# Side-chain swaps in a minibinder against an actinomycete N-acetyltransferase domain protein

The target was an N-acetyltransferase domain-containing protein from Actinomycetes.

Target sequence: MFSLTYSDGHLLSTDPARIDLDLVHHWLSTDAYWALGRDRETTERSFAGSLPFGIYRPEDGRQVAVARVVTDGATFAWLCDVYVDRAARGRGLGGWLAGAVRDHLDELGVRRILLCTNDAHQVYAGVGFTPLDAPQRWMQLDRRPAVTPITGKEQSSTTPLTVEA

Starting minibinder: SLYEVAITARYLRFIAMFIYAYGTELRKSGDEEERARLRARLDQLFSQYAAVAKRLERLTREAREELAQ

Backbone model:
């Protein structure tokens, strides 16, 4: 199993048994702009089909961050559902998480990692992500149901790490 | 639970990807120190694979029992 310890004792792990899915679902469905209102079944199915990365604090082992990676282990990865608990922000955990994902995938030989973010470009740039060279070459077929616009951002909050699924 | 079965099965496949990658590197390597490091890593990965496979067997039995209630 892949694991790392941060200088302040935080544990990063890919062991799926460590994922607090109730907490992760609460974060994503209520506080992640890209996943507001996501139902529990979607959270479960998306994580079941993915490689999760979690960060756990040393005091009591509570989960404080998550990332979800979709990959074939060979040609590409999609990094998404990156969230750091609001009380744990400002400590470099987001950059550490993204760097660990990059390094773990590089060990497999997966060197093309894609993500989409509204507001965390600097964090990902710090670990080597760049804007797409030719965004016009990318196409989508988006048949998701339309959502009612929700404009209620928290007063002072920018989520430092956000990736649309 | 069904979730636990599915995410654990996914993780088992992910360990297998690492076994494949390290096994491929071992077959290419001629340096004995490098080969020793690769063998040690593979031993860890095979051990992890066996442990997760045993966890998956247990979780599958539990999920079947839960669905039968």
């Amino acid at each position: 199993m892949f694991s790392l310890t941060y200088s302040d004792g935080h544990l990063l792990s890919t062991d799926p048994a460590r994922i607090d899915l109730d907490l992760v679902h609460h974060w994503l469905s209520t506080d992640a702009y890209w996943a507001l209102g996501r139902d529990r079944e979607t959270t479960e199915r998306s994580f079941a089909g993915s490689l999760p990365f979690g960060i756990y604090r040393p005091e009591d082992g509570r989960q404080v961050a998550v990332a979800r990676v979709v990959t074939d282990g060979a040609t590409f990865a999609w990094l998404c559902d990156v969230y750091v608990d609001r009380a744990a922000r400002g400590r470099g955990l987001g950059g550490w998480l993204a760097g660990a994902v990059r390094d773990h995938l590089d060990e497999l030989g997966v060197r093309r990692i894609l993500l989409c973010t509204n507001d965390a470009h600097q964090v990902y740039a710090g670990v080597g992500f760049t804007p797409l060279d030719a965004p016009q070459r990318w196409m989508q077929l988006d048949r998701r149901p339309a959502v009612t616009p929700i404009t209620g951002k928290e007063q002072s909050s920018t989520t430092p790490l956000t990736v649309e699924a | 639970s069904l979730y636990e079965v599915a995410i654990t099965a996914r993780y088992l496949r992910f360990i297998a990807m690492f076994i494949y990658a390290y096994g491929t590197e071992l077959r290419k390597s001629g340096d004995e120190e490098e080969r020793a490091r690769l063998r040690a890593r593979l031993d860890q990965l095979f051990s992890q694979y066996a442990a997760v496979a045993k966890r998956l067997e247990r979780l599958t039995r539990e999920a079947r029992e839960e669905l039968a209630q």

Every structure and binding outcome below was predicted by computation, not measured.

## A6L/I7K

The double mutant A6L/I7K was predicted to bind worse than the starting design, which served as the reference. In the binder's first helix, Ile7 had rested against target Pro16, Phe47, Ala48 and Pro52, while Ala6 grazed target Ala48. Lysine probably suited this nonpolar patch poorly, but the mutant could not be placed reliably, and neither swap was tested alone.

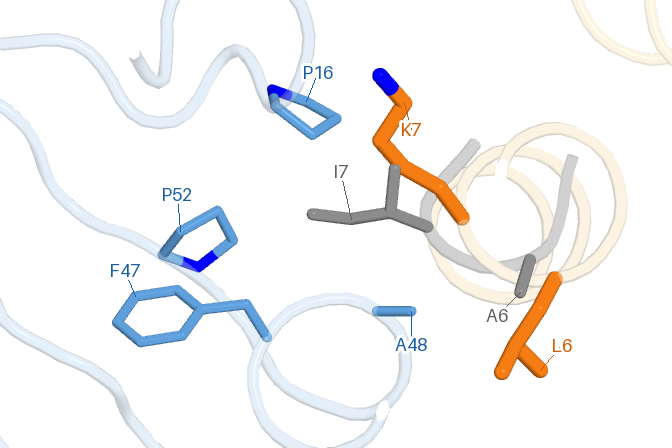
A6L/I7K is shown with old side chains in gray, new ones in orange, and target Pro16, Phe47, Ala48 and Pro52 in blue. These views use one predicted model apiece and draw its polar contacts as dashes; the text goes by what most predictions agree on, which may be fewer bonds.

## R55V

Predicted affinity fell with R55V, in the second helix. Binder Arg55 had formed a salt bridge with target Asp15. The mutant's position was uncertain, but a short, uncharged valine could not have supplied that pairing.

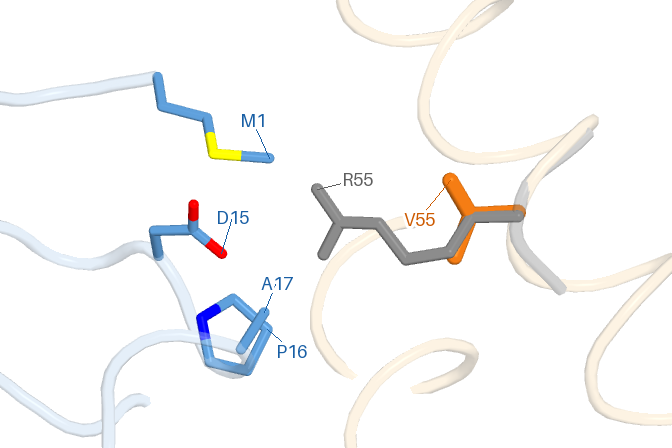
R55V is shown with target Met1, Asp15, Pro16 and Ala17.

## F18D

F18D was predicted to diminish binding greatly. Phe18, in the binder's first helix, had lain against target His104, Glu107 and Leu108. No dependable model emerged, but aspartate presumably both removed a broad contact surface and repelled Glu107.

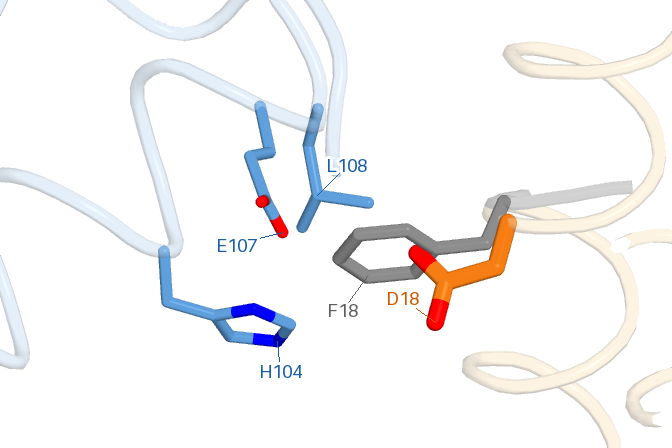
F18D appears beside target His104, Glu107 and Leu108.

## M17D

The first-helix swap M17D was predicted to be very harmful. Binder Met17 had contacted target Asp72, Gly73 and Leu108. A carboxylate between an acid and a leucine was probably unfavorable, although no trustworthy pose confirmed this.

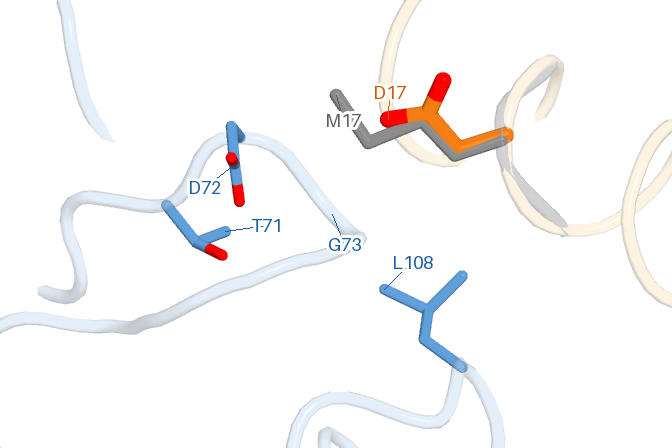
M17D is laid onto the reference's pose, near target Thr71, Asp72, Gly73 and Leu108.

## I7A/M17L

I7A/M17L was predicted to boost binding and became the reference. Binder Ala7 only brushed target Pro16 and Ala48, and Leu17 touched methionine's former partners lightly. Binder Arg10 gained a hydrogen bond to the backbone of target Thr71, while binder Tyr11 lost one to target Thr14. Lighter contacts alone did not explain the gain. The helix may have settled differently, and neither swap could be credited separately.

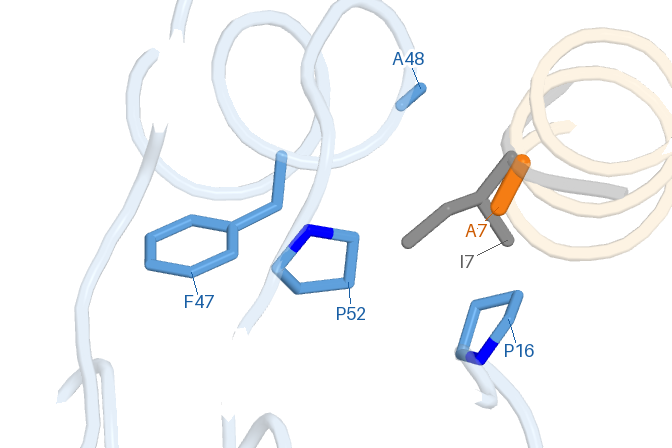
I7A is shown with target Pro16, Phe47, Ala48 and Pro52.

## Y11E/R41L

With Y11E/R41L, predicted affinity fell steeply. Tyr11, in the binder's first helix, had nestled against target Met1, Asp15 and Pro16, and Arg41, in the second, had formed a salt bridge with target Glu107. Both interactions were probably lost, but the mutant had no reliable pose, and this pair alone could not apportion the damage.

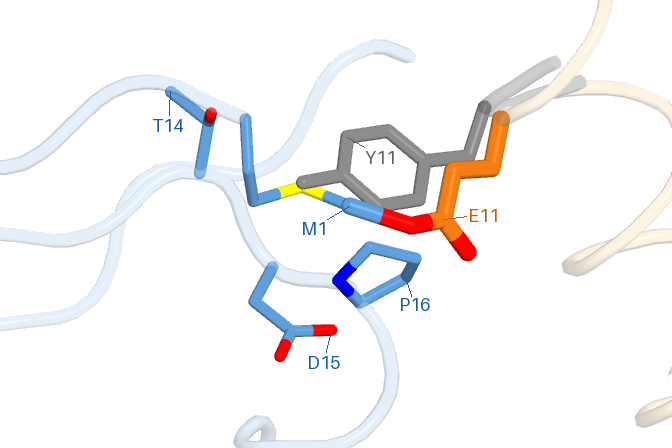
Y11E appears beside target Met1, Thr14, Asp15 and Pro16.

## Y3M

The Y3M mutant was predicted to bind far worse. Near the binder's amino terminus, Tyr3 had covered target Leu21, Glu44, Phe47 and Ala48. Methionine reached only target Glu44 and Arg45, and the bond from binder Arg10 to target Thr71 disappeared. A flexible chain apparently could not replace a flat ring on this largely nonpolar surface.

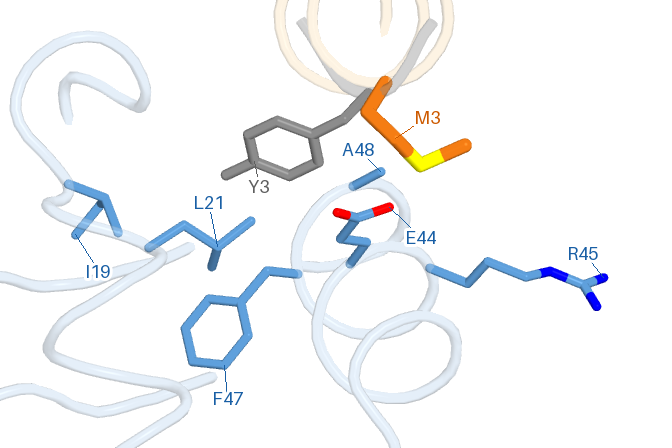
Y3M is shown with target Ile19, Leu21, Glu44, Arg45, Phe47 and Ala48.

## Y11E

On its own, Y11E was predicted to be very harmful, so the earlier double mutant had not needed R41L to fare badly. The complex again could not be modelled with confidence. Glutamate likely gave up the ring's contacts with target Met1 and Pro16 while bringing a like charge near Asp15.

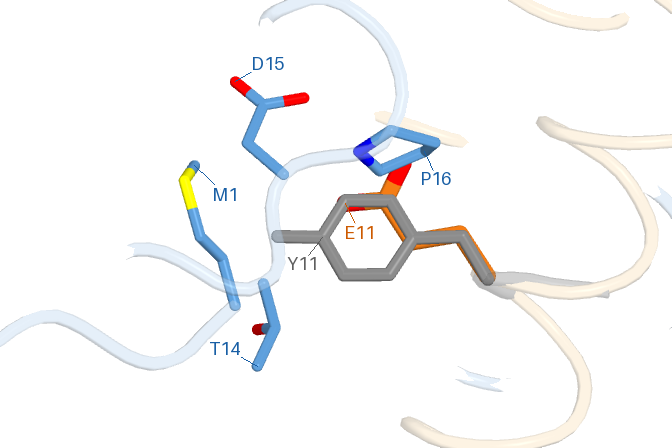
The single swap Y11E is drawn with target Met1, Thr14, Asp15 and Pro16.

## Y11H/F14I

Y11H/F14I was predicted to diminish binding. Binder His11 retained target Met1 and Pro16 but lost Asp15. One helical turn along, binder Phe14 had spanned target Leu51 and Thr71, whereas isoleucine met only Leu51. Both smaller side chains covered less of the target, and either could have caused the decline.

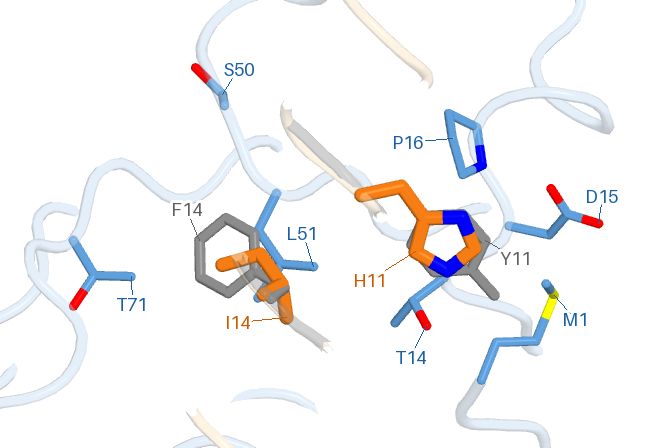
Y11H/F14I is shown with target residues including Met1, Asp15, Pro16, Leu51 and Thr71.

## E25K

Predicted affinity rose with E25K, which joined I7A/M17L in the reference. Glu25, late in the binder's first helix, had made no consistent contact, whereas lysine just reached target Glu107. Exchanging repulsion for attraction plausibly helped, even though binder Arg10 lost its hydrogen bond to target Thr71.

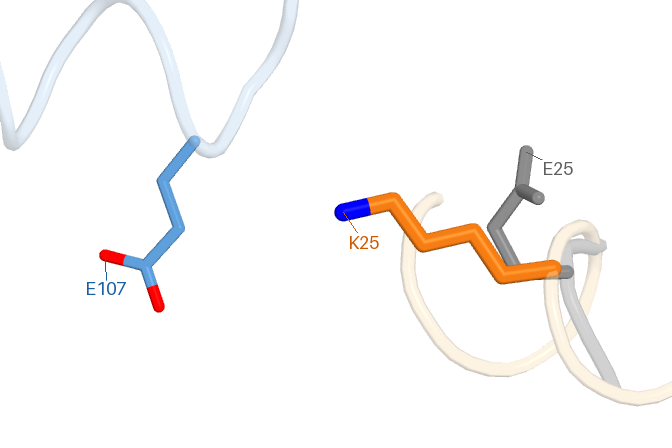
E25K appears beside target Glu107.

## A7M/R55M

A7M/R55M was predicted to bind much worse than the new reference. Binder Ala7 had skimmed target Pro16 and Ala48, and Arg55 had paired with target Asp15. Losing that salt bridge probably hurt, as with R55V. Methionine may also have crowded position 7, but no reliable pose or single swap settled the question.

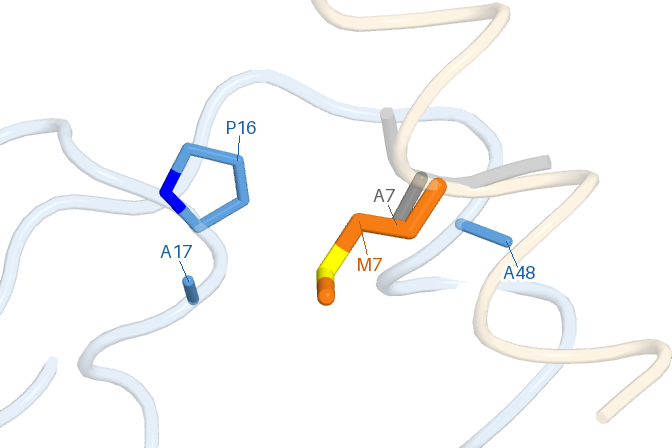
A7M is shown with target Pro16, Ala17 and Ala48.

## Y3F/R10K

Together, Y3F and R10K were predicted to be harmful. Binder Phe3 kept all of tyrosine's partners. Binder Lys10 preserved arginine's hydrogen bond to the backbone of target Gly49 and added contact with Ser50. These contacts did not account for the loss.

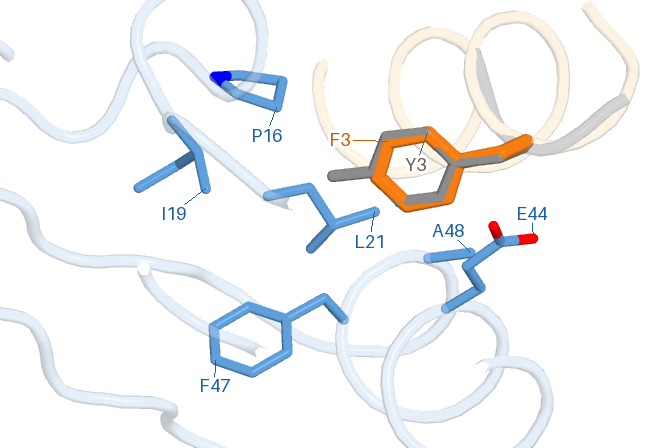
Y3F is drawn with target residues including Leu21, Glu44, Phe47 and Ala48.

## R10K

R10K alone was predicted to be harmless, with about the same affinity, and the reference was retained. Lysine lay against target Gly49 and Ser50, here without arginine's hydrogen bond. This tolerance suggested that the preceding loss came from removing the hydroxyl of binder Tyr3, or from combining the two swaps.

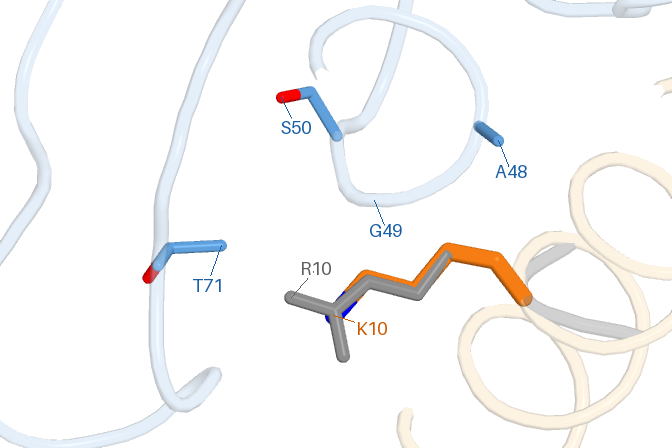
R10K appears beside target Ala48, Gly49, Ser50 and Thr71.

## F18H

Predicted affinity fell sharply with F18H. Histidine still met target His104 and Leu108 but no longer reached Glu107. Taken with F18D, this suggested that the site needed a large hydrophobic surface, which a smaller, more polar ring could not provide.

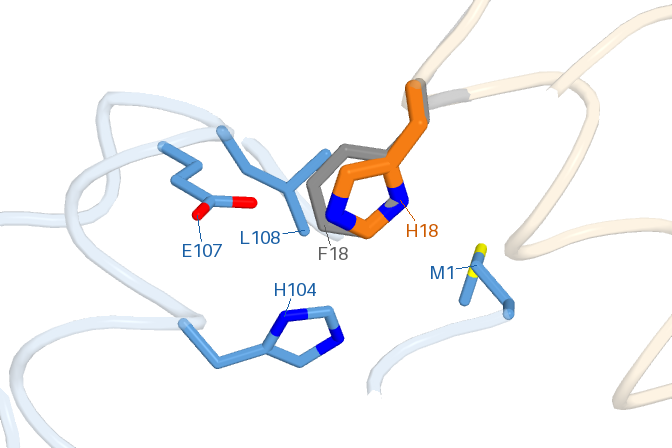
F18H is shown with target Met1, His104, Glu107 and Leu108.

## R10N

R10N was predicted to be helpful and was carried into the reference. Where arginine had hydrogen-bonded to the backbone of target Gly49, asparagine bonded to those of Ala48 and Ser50 and rested on Ala48 and Gly49. Binder Ala7 now sat firmly against target Ala48, and binder Ala21 against target Leu108. The short amide, able to donate and accept hydrogen bonds, may have let the helix approach more closely.

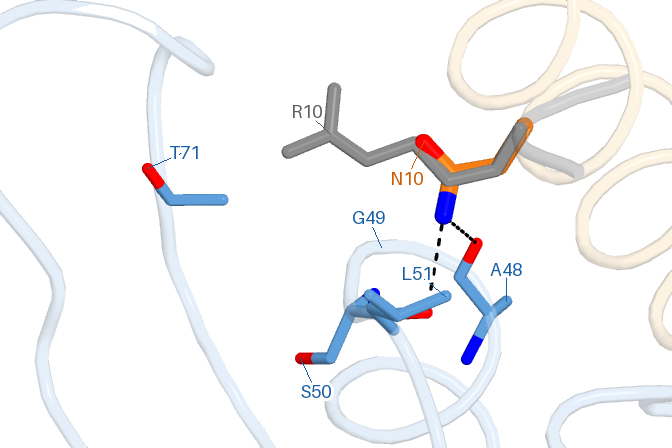
R10N is drawn with target Ala48, Gly49, Ser50, Leu51 and Thr71.

## Q48F

Q48F left predicted affinity essentially unchanged and was not kept. Gln48, in the binder's second helix, had touched target Met1 and hydrogen-bonded to its backbone. Phenylalanine kept the contact without the bond, so perhaps the bond mattered little or the ring compensated.

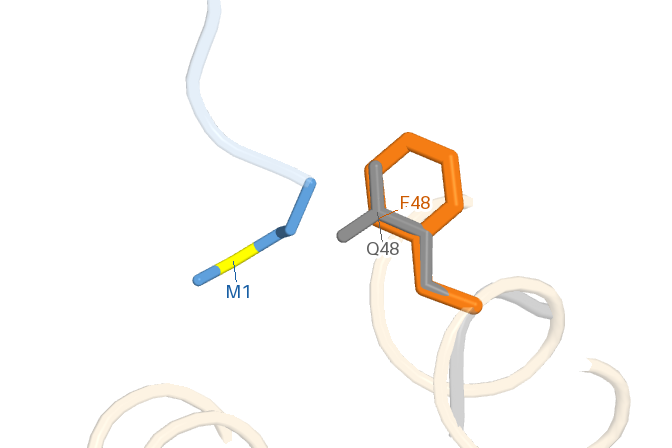
Q48F appears beside target Met1.

## Y3V/F18G

Y3V/F18G was predicted to diminish binding severely. Of the rings' former partners, binder Val3 retained only target Glu44, and binder Gly18 scarcely reached target Leu108. Binder Tyr22 also lost its hydrogen bond to target Glu107. The swaps were not separated, but earlier mutants suggested that both rings mattered.

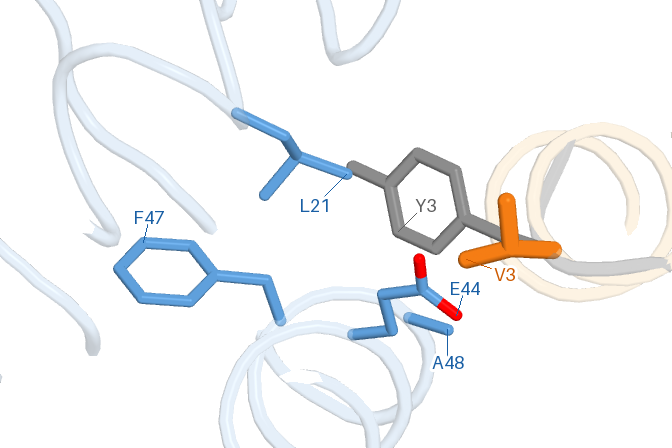
Y3V is shown with target Leu21, Glu44, Phe47 and Ala48.

## I7A/R10N/M17L/E25K

The best design in the series carried I7A/R10N/M17L/E25K. It was predicted to bind far better than the start, with a confidently modelled interface.

Its sequence: SLYEVAATANYLRFIALFIYAYGTKLRKSGDEEERARLRARLDQLFSQYAAVAKRLERLTREAREELAQ

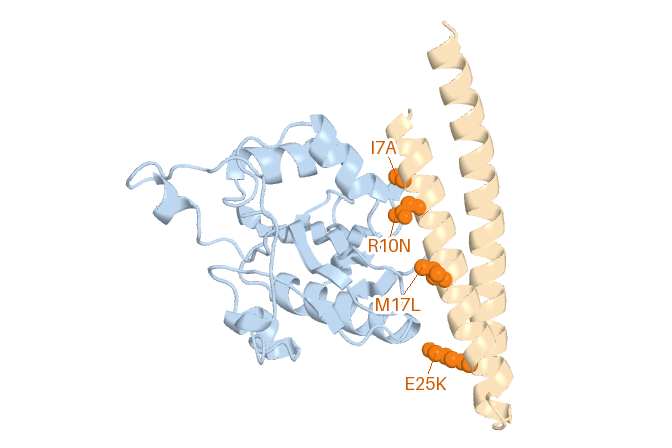
The whole complex shows the target in pale blue, the binder in pale orange, and side chains that differ from the start as orange spheres.

The predictions favored a row of aromatic side chains along the binder's first helix. Single swaps supported Tyr3 against target Leu21 and Phe47, Tyr11 against target Met1 and Pro16, and Phe18 against target His104 and Leu108. The case for binder Phe14, over target Leu51, rested on a double mutant.

Between those rings, the models preferred a backbone-bonding asparagine at binder position 10 and, as a pair, alanine at 7 and leucine at 17. They also favored positive charges facing the target's acids, with binder Arg55 at Asp15 and binder Lys25 near Glu107. Binder position 48 accepted either glutamine or phenylalanine. The predictions argued against shrinking the aromatic anchors, removing the charge at 55, or placing acids at binder positions 11, 17, 18 and 25, each of which lay near a target carboxylate.